# Interface changes in a minibinder against a STAS/SEC14 domain-containing protein

A helical phenylalanine, with a leucine, a glycine and two methionines nearby, marks the site studied on this STAS/SEC14 domain-containing protein from Gammaproteobacteria. Arginines and lysines border this nonpolar patch. Nothing was tested at the bench: all structures and binding outcomes were computed.

Target sequence: MNSIQMVGWPVVTVSFNRPASDDDARQWLVDLSGLLAREQPFSLIIQAKPNSEFSPEARRELGLWFKENRITLGAFCRGIARVVLSEEEGDRVVSDNMKKAMPFPMVSCLDFDQARDWAIERCHQTIA

Starting 93-residue minibinder: GPSPMQKKIQKQIVELLIKASKELGKTNKDAKEYYAEMKIVKKNHKKEGGLSDENRSDVLAALYYLVFSFDGKPKVQKYLSQAFDKIEEYNEN

Backbone model:
Amino acid sequence: MNSIQMVGWPVVTVSFNRPASDDDARQWLVDLSGLLAREQPFSLIIQAKPNSEFSPEARRELGLWFKENRITLGAFCRGIARVVLSEEEGDRVVSDNMKKAMPFPMVSCLDFDQARDWAIERCHQTIA
Amino acid sequence: GPSPMQKKIQKQIVELLIKASKELGKTNKDAKEYYAEMKIVKKNHKKEGGLSDENRSDVLAALYYLVFSFDGKPKVQKYLSQAFDKIEEYNEN
């Protein structure tokens, strides 16, 4: 199983299954750029297993990717839902600072079905 | 260009990012590079009386890095929250 798996459209589920190598993280940024290249509205659901964190270098590259793509993300990404195990995790990974930095809505959800329903609603005009 | 008030707010934002990157740098080697870079940006701001386009980009890069890397640390979260408040103040002036 890949460390990072992406399935579905326009509601895209991203699963972080184990620690990603820096090459895996870079490939994922290429894949995210592929989503933007479609130039159609989409939303993301993110599920991360414990201990699936990026290296500091990969986090640096991720931050730069979001900085570089913020305008295009604002045009096409309708939101990101993070599936979390607790409210504390949700507050940490979908912090007020993260929400202020992103050009789209973010939410944390305690279960996948809630995240899916939210993500579908964010895309409802394009899914119709 | 930025007003005298906006230039003061720019300095405050850079100082908050220095504090955030210094705090994160205690446990994160990559944050030490941002700390050093933001200190250079602060010197450039004082020398030039504002942020160049390149240094504005450097500030934004540091901001995004810190947001993705703060890892729940309360002091880093506080400094970042204050920086976002100053960005809002900047946009209002």

The binder met the site mainly through helices 3 and 4. Each mutant was compared with its parent, the best design up to that point.

## Y65->Q

Binder Y65, in helix 3, lay against target R60. Relative to the parent, the predicted binding outcome for Y65->Q was a loss. Glutamine still touched R60 and hydrogen-bonded to its backbone, but probably could not replace the broad face of a ring. Y65 was retained.

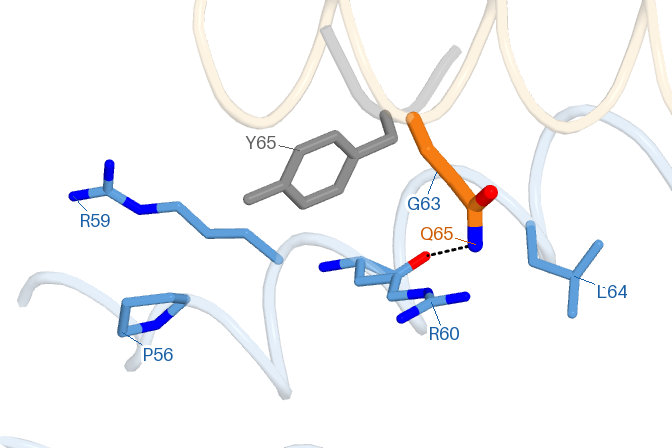
Y65->Q near target R59 and R60, with the old side chain gray, the new one orange and target residues blue. Only one of the repeated predictions is pictured each time, with dashes for its possible hydrogen bonds; the discussion ignores those that don't recur across predictions.

## S52->D/S69->A

Binder S52, in a loop, had no stable target contact, and S69 in helix 3 only grazed target R59. Taking on both changes left predicted binding about the same. D52 made no lasting contact and A69 still grazed R59, so the interface apparently gained and lost little. Neither was kept.

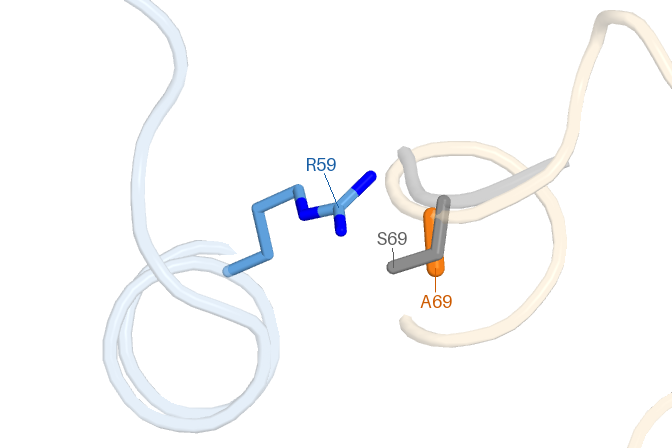
S69->A beside target R59.

## E33->Q/F84->A

Binder E33 in helix 2 lacked a steady partner, whereas F84 in helix 4 rested on target N97, K100 and A101. The paired changes sharply decreased predicted affinity, and the parent stood. The mutant could not be placed reliably on the target. Loss of the ring was the likelier cause, though it was not isolated.

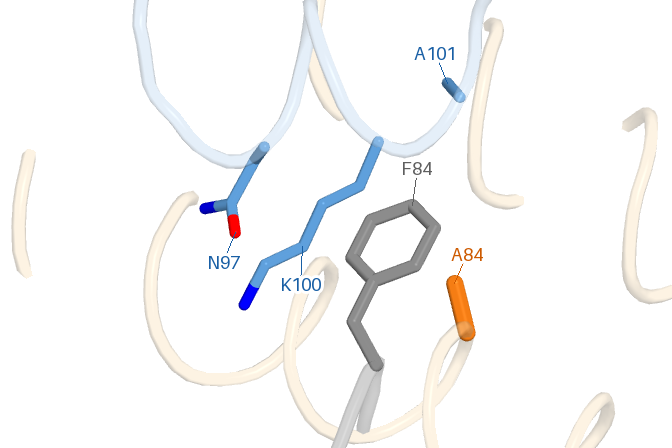
F84->A laid onto the parent's pose, with target N97, K100 and A101.

## Y64->M/F84->E

Binder Y64 in helix 3 touched target G63, F66, K67, A101 and M102 and hydrogen-bonded to the A101 backbone; binder F84 also met A101. The computed outcome of replacing both was a large loss, and neither change was kept. No dependable binding geometry emerged. Removing two aromatic rings plausibly cost too much packing, but their shares could not be separated.

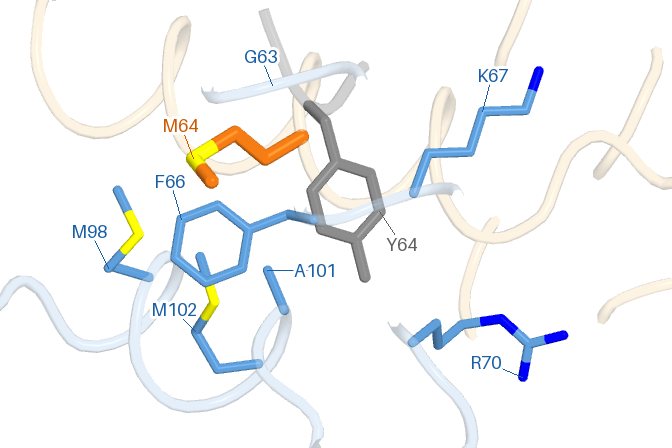
Y64->M among target G63, F66, K67, A101 and M102.

## F68->Q

Binder F68 in helix 3 occupied the patch formed by target L62, G63, F66, M98 and M102. With glutamine there, the binder was predicted to bind far more weakly. Q68 traded that packing for a hydrogen bond to the target R59 backbone, suggesting that a polar amide suited the patch poorly. The parent was retained.

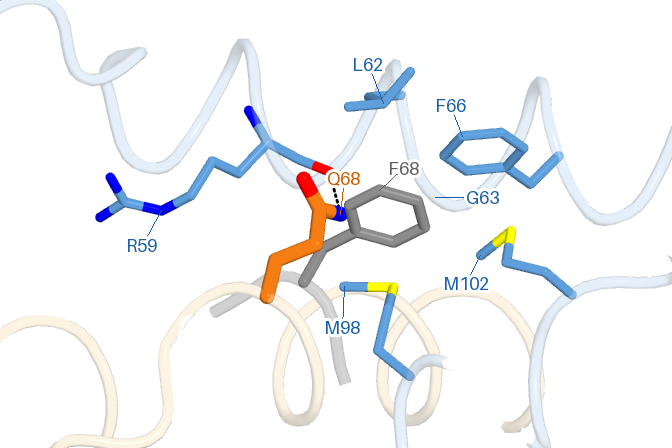
F68->Q with target R59, L62, F66, M98 and M102.

## L60->M/F84->G

Binder L60 in helix 3 leaned on target K67 and R70, while F84 covered target N97, K100 and A101. These changes greatly lowered modelled affinity and were dropped. M60 touched only K67, G84 scarcely reached K100, and the binder shifted. Glycine both removes the ring and tends to destabilize helices, a likely explanation, although M60 may have contributed.

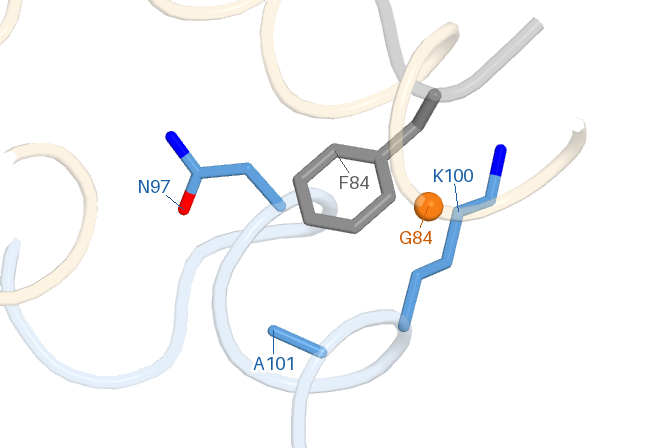
F84->G opposite target N97, K100 and A101.

## D71->Q

Binder loop residue D71 formed a salt bridge with target R59. Against the parent, the predicted outcome for D71->Q was a wash, and D71 stayed. Glutamine only brushed R59, while binder Y64 gained a hydrogen bond to target R70. The bridge may have been worth little, or the new bond may have offset its loss.

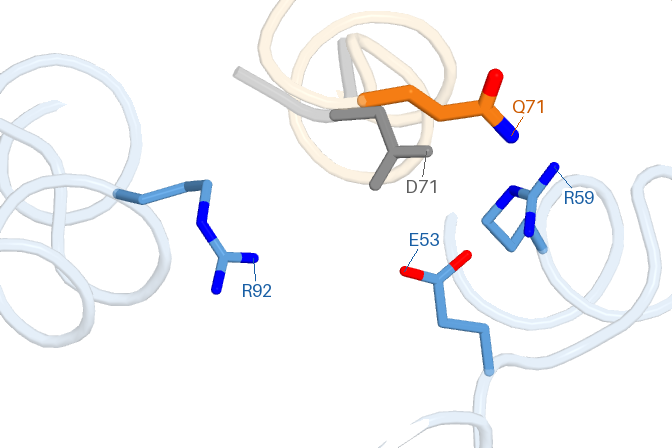
D71->Q near target E53, R59 and R92.

## N28->D

Binder loop residue N28 made glancing contact with target P56. Adopting aspartate improved predicted binding. D28 formed a salt bridge with target R59, and binder Y64, Y65 and F70 gained contacts with target R70, R59 and V93, respectively. A negative charge beside the basic border probably drove the gain. This mutant became the parent.

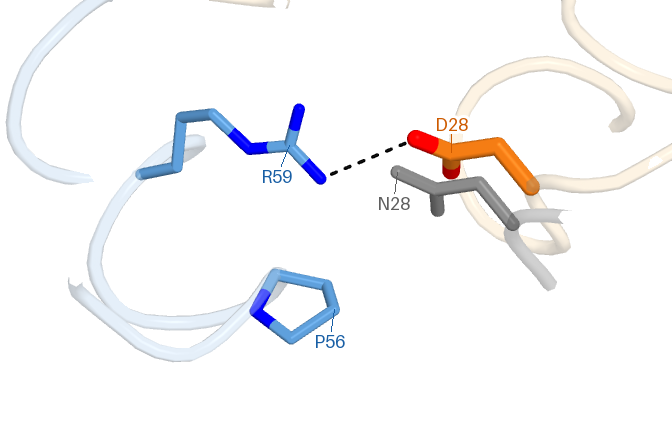
N28->D beside target P56 and R59.

## Y65->F/F70->D

In helix 3 of the new parent, Y65 touched target R59 and R60, and F70 touched target V93 and M98. Changing both did not appreciably alter predicted affinity, and the parent stood. F65 kept the R60 contact, while D70 found no stable partner. Unless the effects cancelled, neither the Y65 hydroxyl nor the F70 ring contributed much.

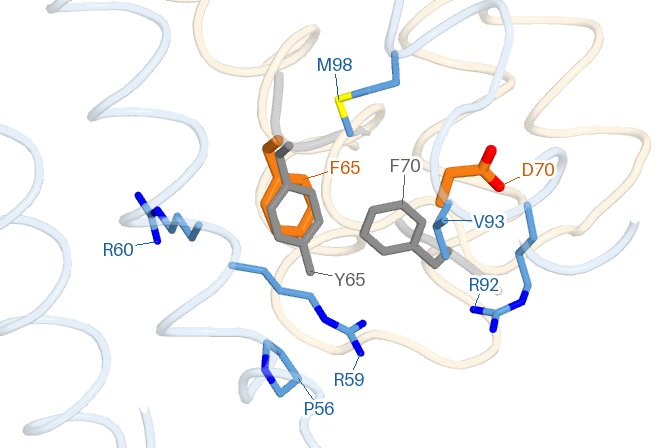
Y65->F/F70->D with target R59, R60, V93 and M98.

## F68->Y

Binder F68 still sat against target L62, G63, F66, M98 and M102. The predicted outcome for F68->Y was a large loss, and the change was discarded. The complex could not be modelled with confidence. The added hydroxyl presumably lacked either room or a hydrogen-bond partner in the nonpolar patch.

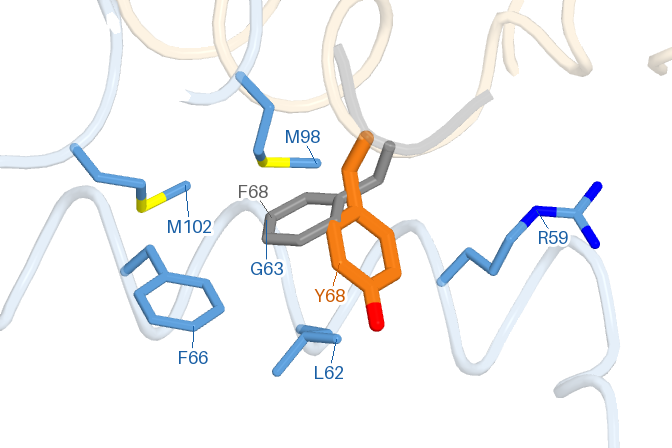
F68->Y among target L62, G63, F66, M98 and M102.

## F68->L/F84->W

This mutant altered binder F68, in the nonpolar patch, and F84, over target N97, K100 and A101. With both changes, binding was predicted to be far weaker, so the parent remained. L68 touched target L62, F66 and M98, W84 kept the partners of F84, and binder F70 lost its contacts. The bulkier indole may have fitted poorly, but the pair alone could not show which change was responsible.

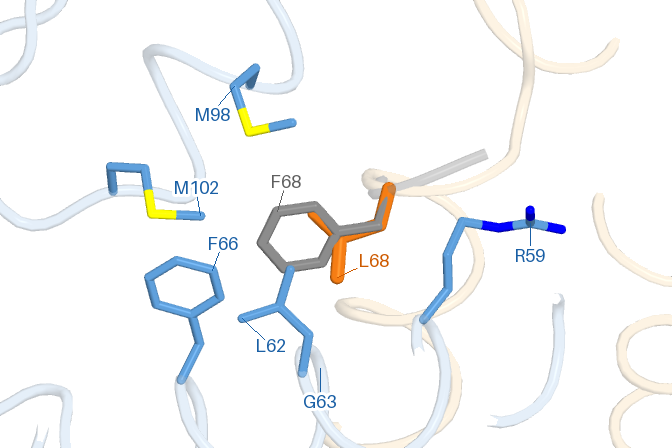
F68->L with target L62, F66, M98 and M102.

## Y65->F/F68->I

Binder Y65 lay along target R59 and R60, near F68 in the nonpolar patch. Together the changes decreased computed affinity and were not kept. F65 touched only R60, I68 met target R59, L62 and F66, and binder F70 again lost its contacts. Isoleucine reached neither target methionine, so its branched shape may have covered the patch less well.

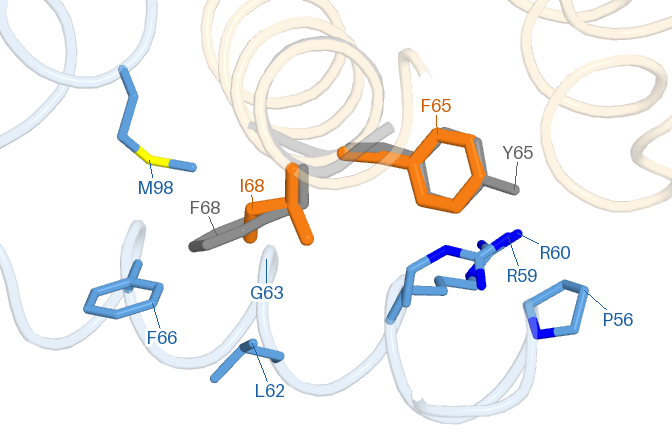
Y65->F/F68->I with target R59, R60, L62, F66 and M98.

## Y65->D/D85->Q

Binder Y65 contacted target R59 and R60, and D85 in helix 4 formed a salt bridge with target K100. The modelled outcome for this pair was a large loss, leaving the parent in place. Neither new residue held a target contact, and binder D28 lost its bridge to R59. Hydrogen bonds from binder D71 to target S95 and N97 appeared, but seemingly could not repay the lost packing and charge pairs.

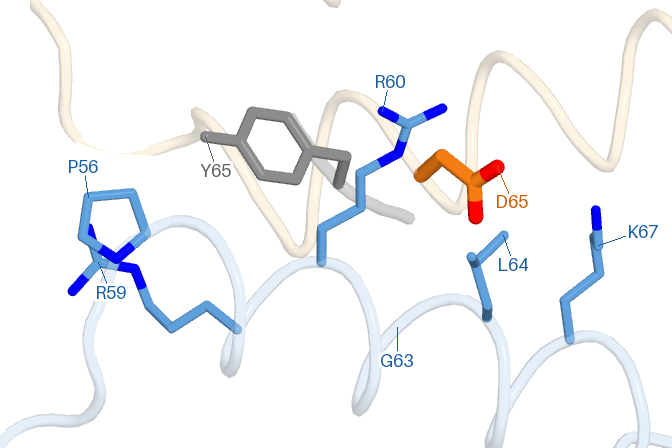
Y65->D near target P56, R59 and R60.

## F84->Y

The ring of binder F84 lay across target N97, K100 and A101. With tyrosine instead, the binder was expected to bind far more weakly, and F84 stayed. Y84 kept the same partners, so its own contacts did not explain the loss. The binder shifted, however, parting its F70 from target M98 and breaking a hydrogen bond from its Q77 to target N97. Accommodating the hydroxyl may have forced that movement.

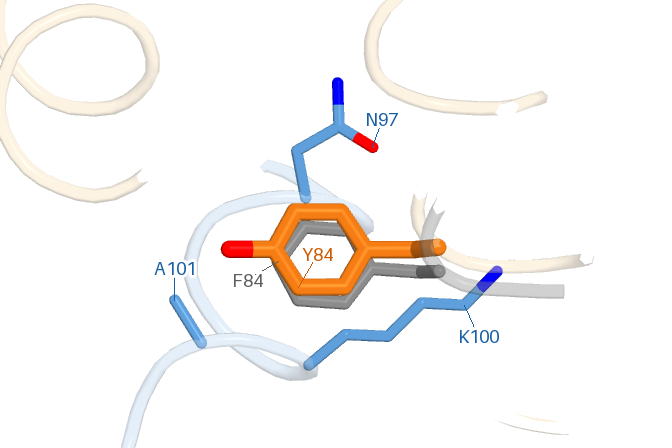
F84->Y against target N97, K100 and A101.

## F68->L/F70->A

Binder F68 filled the nonpolar patch, and nearby F70 rested on target V93 and M98. The combined changes increased predicted affinity. L68 contacted target L62, F66 and M98, while A70 had no steady partner. Binder S69 gained a hydrogen bond to target R59, and binder D71 a salt bridge with target R92. Smaller side chains may have let these polar groups approach, though neither change was tested alone. The result also pointed toward W84 as the liability in F68->L/F84->W. This mutant became the parent.

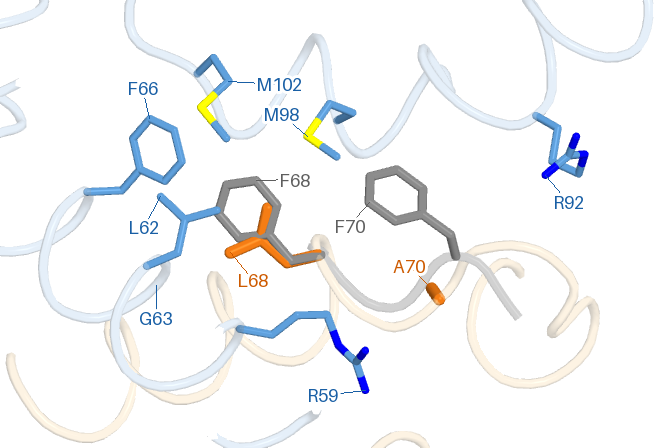
F68->L/F70->A with target R59, L62, F66, R92 and M98.

## D30->I/Y65->F

Binder D30 in helix 2 touched target P56 and paired with R60, but sat near the like charge of target E57. Binder Y65 lay against target R59 and R60. Relative to the parent, the predicted outcome was a gain, and both changes were kept. I30 nestled against target P56, E57 and R60, while F65 retained both arginines. Relief of repulsion and added packing plausibly outweighed the lost salt bridge, although F65 may also have helped.

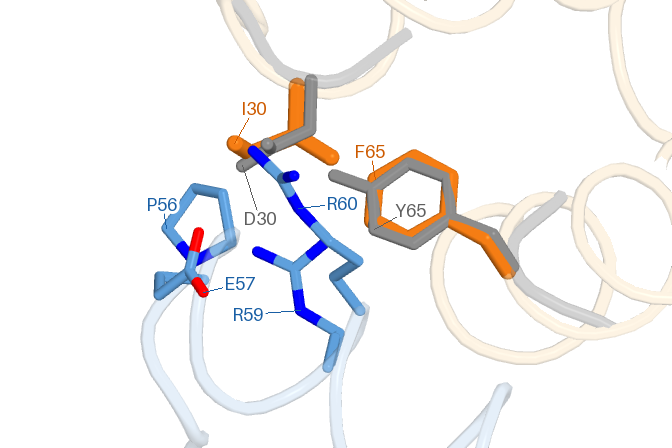
D30->I/Y65->F with target P56, E57, R59 and R60.

## N28->D/D30->I/Y65->F/F68->L/F70->A

The best design carried these five changes. Its predicted binding was far better than that of the starting design, and its interface was modelled with confidence.

Final sequence: GPSPMQKKIQKQIVELLIKASKELGKTDKIAKEYYAEMKIVKKNHKKEGGLSDENRSDVLAALYFLVLSADGKPKVQKYLSQAFDKIEEYNEN

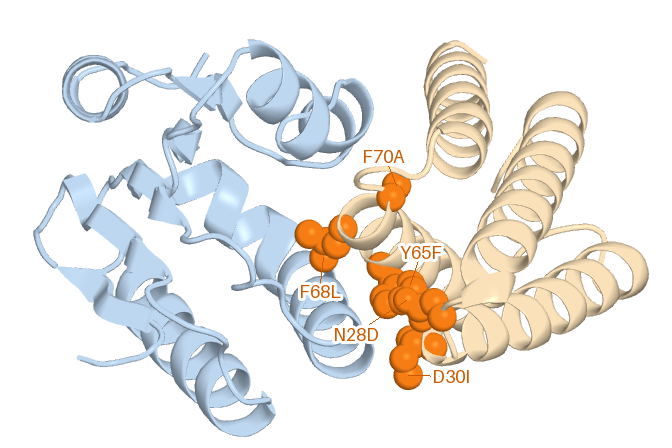
The final complex, with the target pale blue, the binder pale orange and side chains that differ from the start as orange spheres.

The predictions favored a nonpolar core built on binder positions 64, 68 and 84. Position 84 did best with phenylalanine: every mutant replacing it fared far worse, although only tyrosine was tested alone. Position 68 accepted phenylalanine, or leucine alongside A70, whereas glutamine and tyrosine were strongly disfavored and isoleucine lost ground in a pair. Y64 supplied both packing and hydrogen bonds, but was only ever replaced together with F84. Position 65 favored an aromatic ring against target R59 and R60, while position 70 needed none.

Around that core, the predictions favored matching the local charge, with binder D28 facing target R59 and, in combination with F65, a nonpolar I30 beside target E57. Acidic residues were no general remedy for the basic border, since mutants adding them at binder positions 52, 65, 70 or 84 brought no predicted gain. The clearest things to avoid were polar groups at 68 or 84, even a single hydroxyl, and loss of the ring at 65.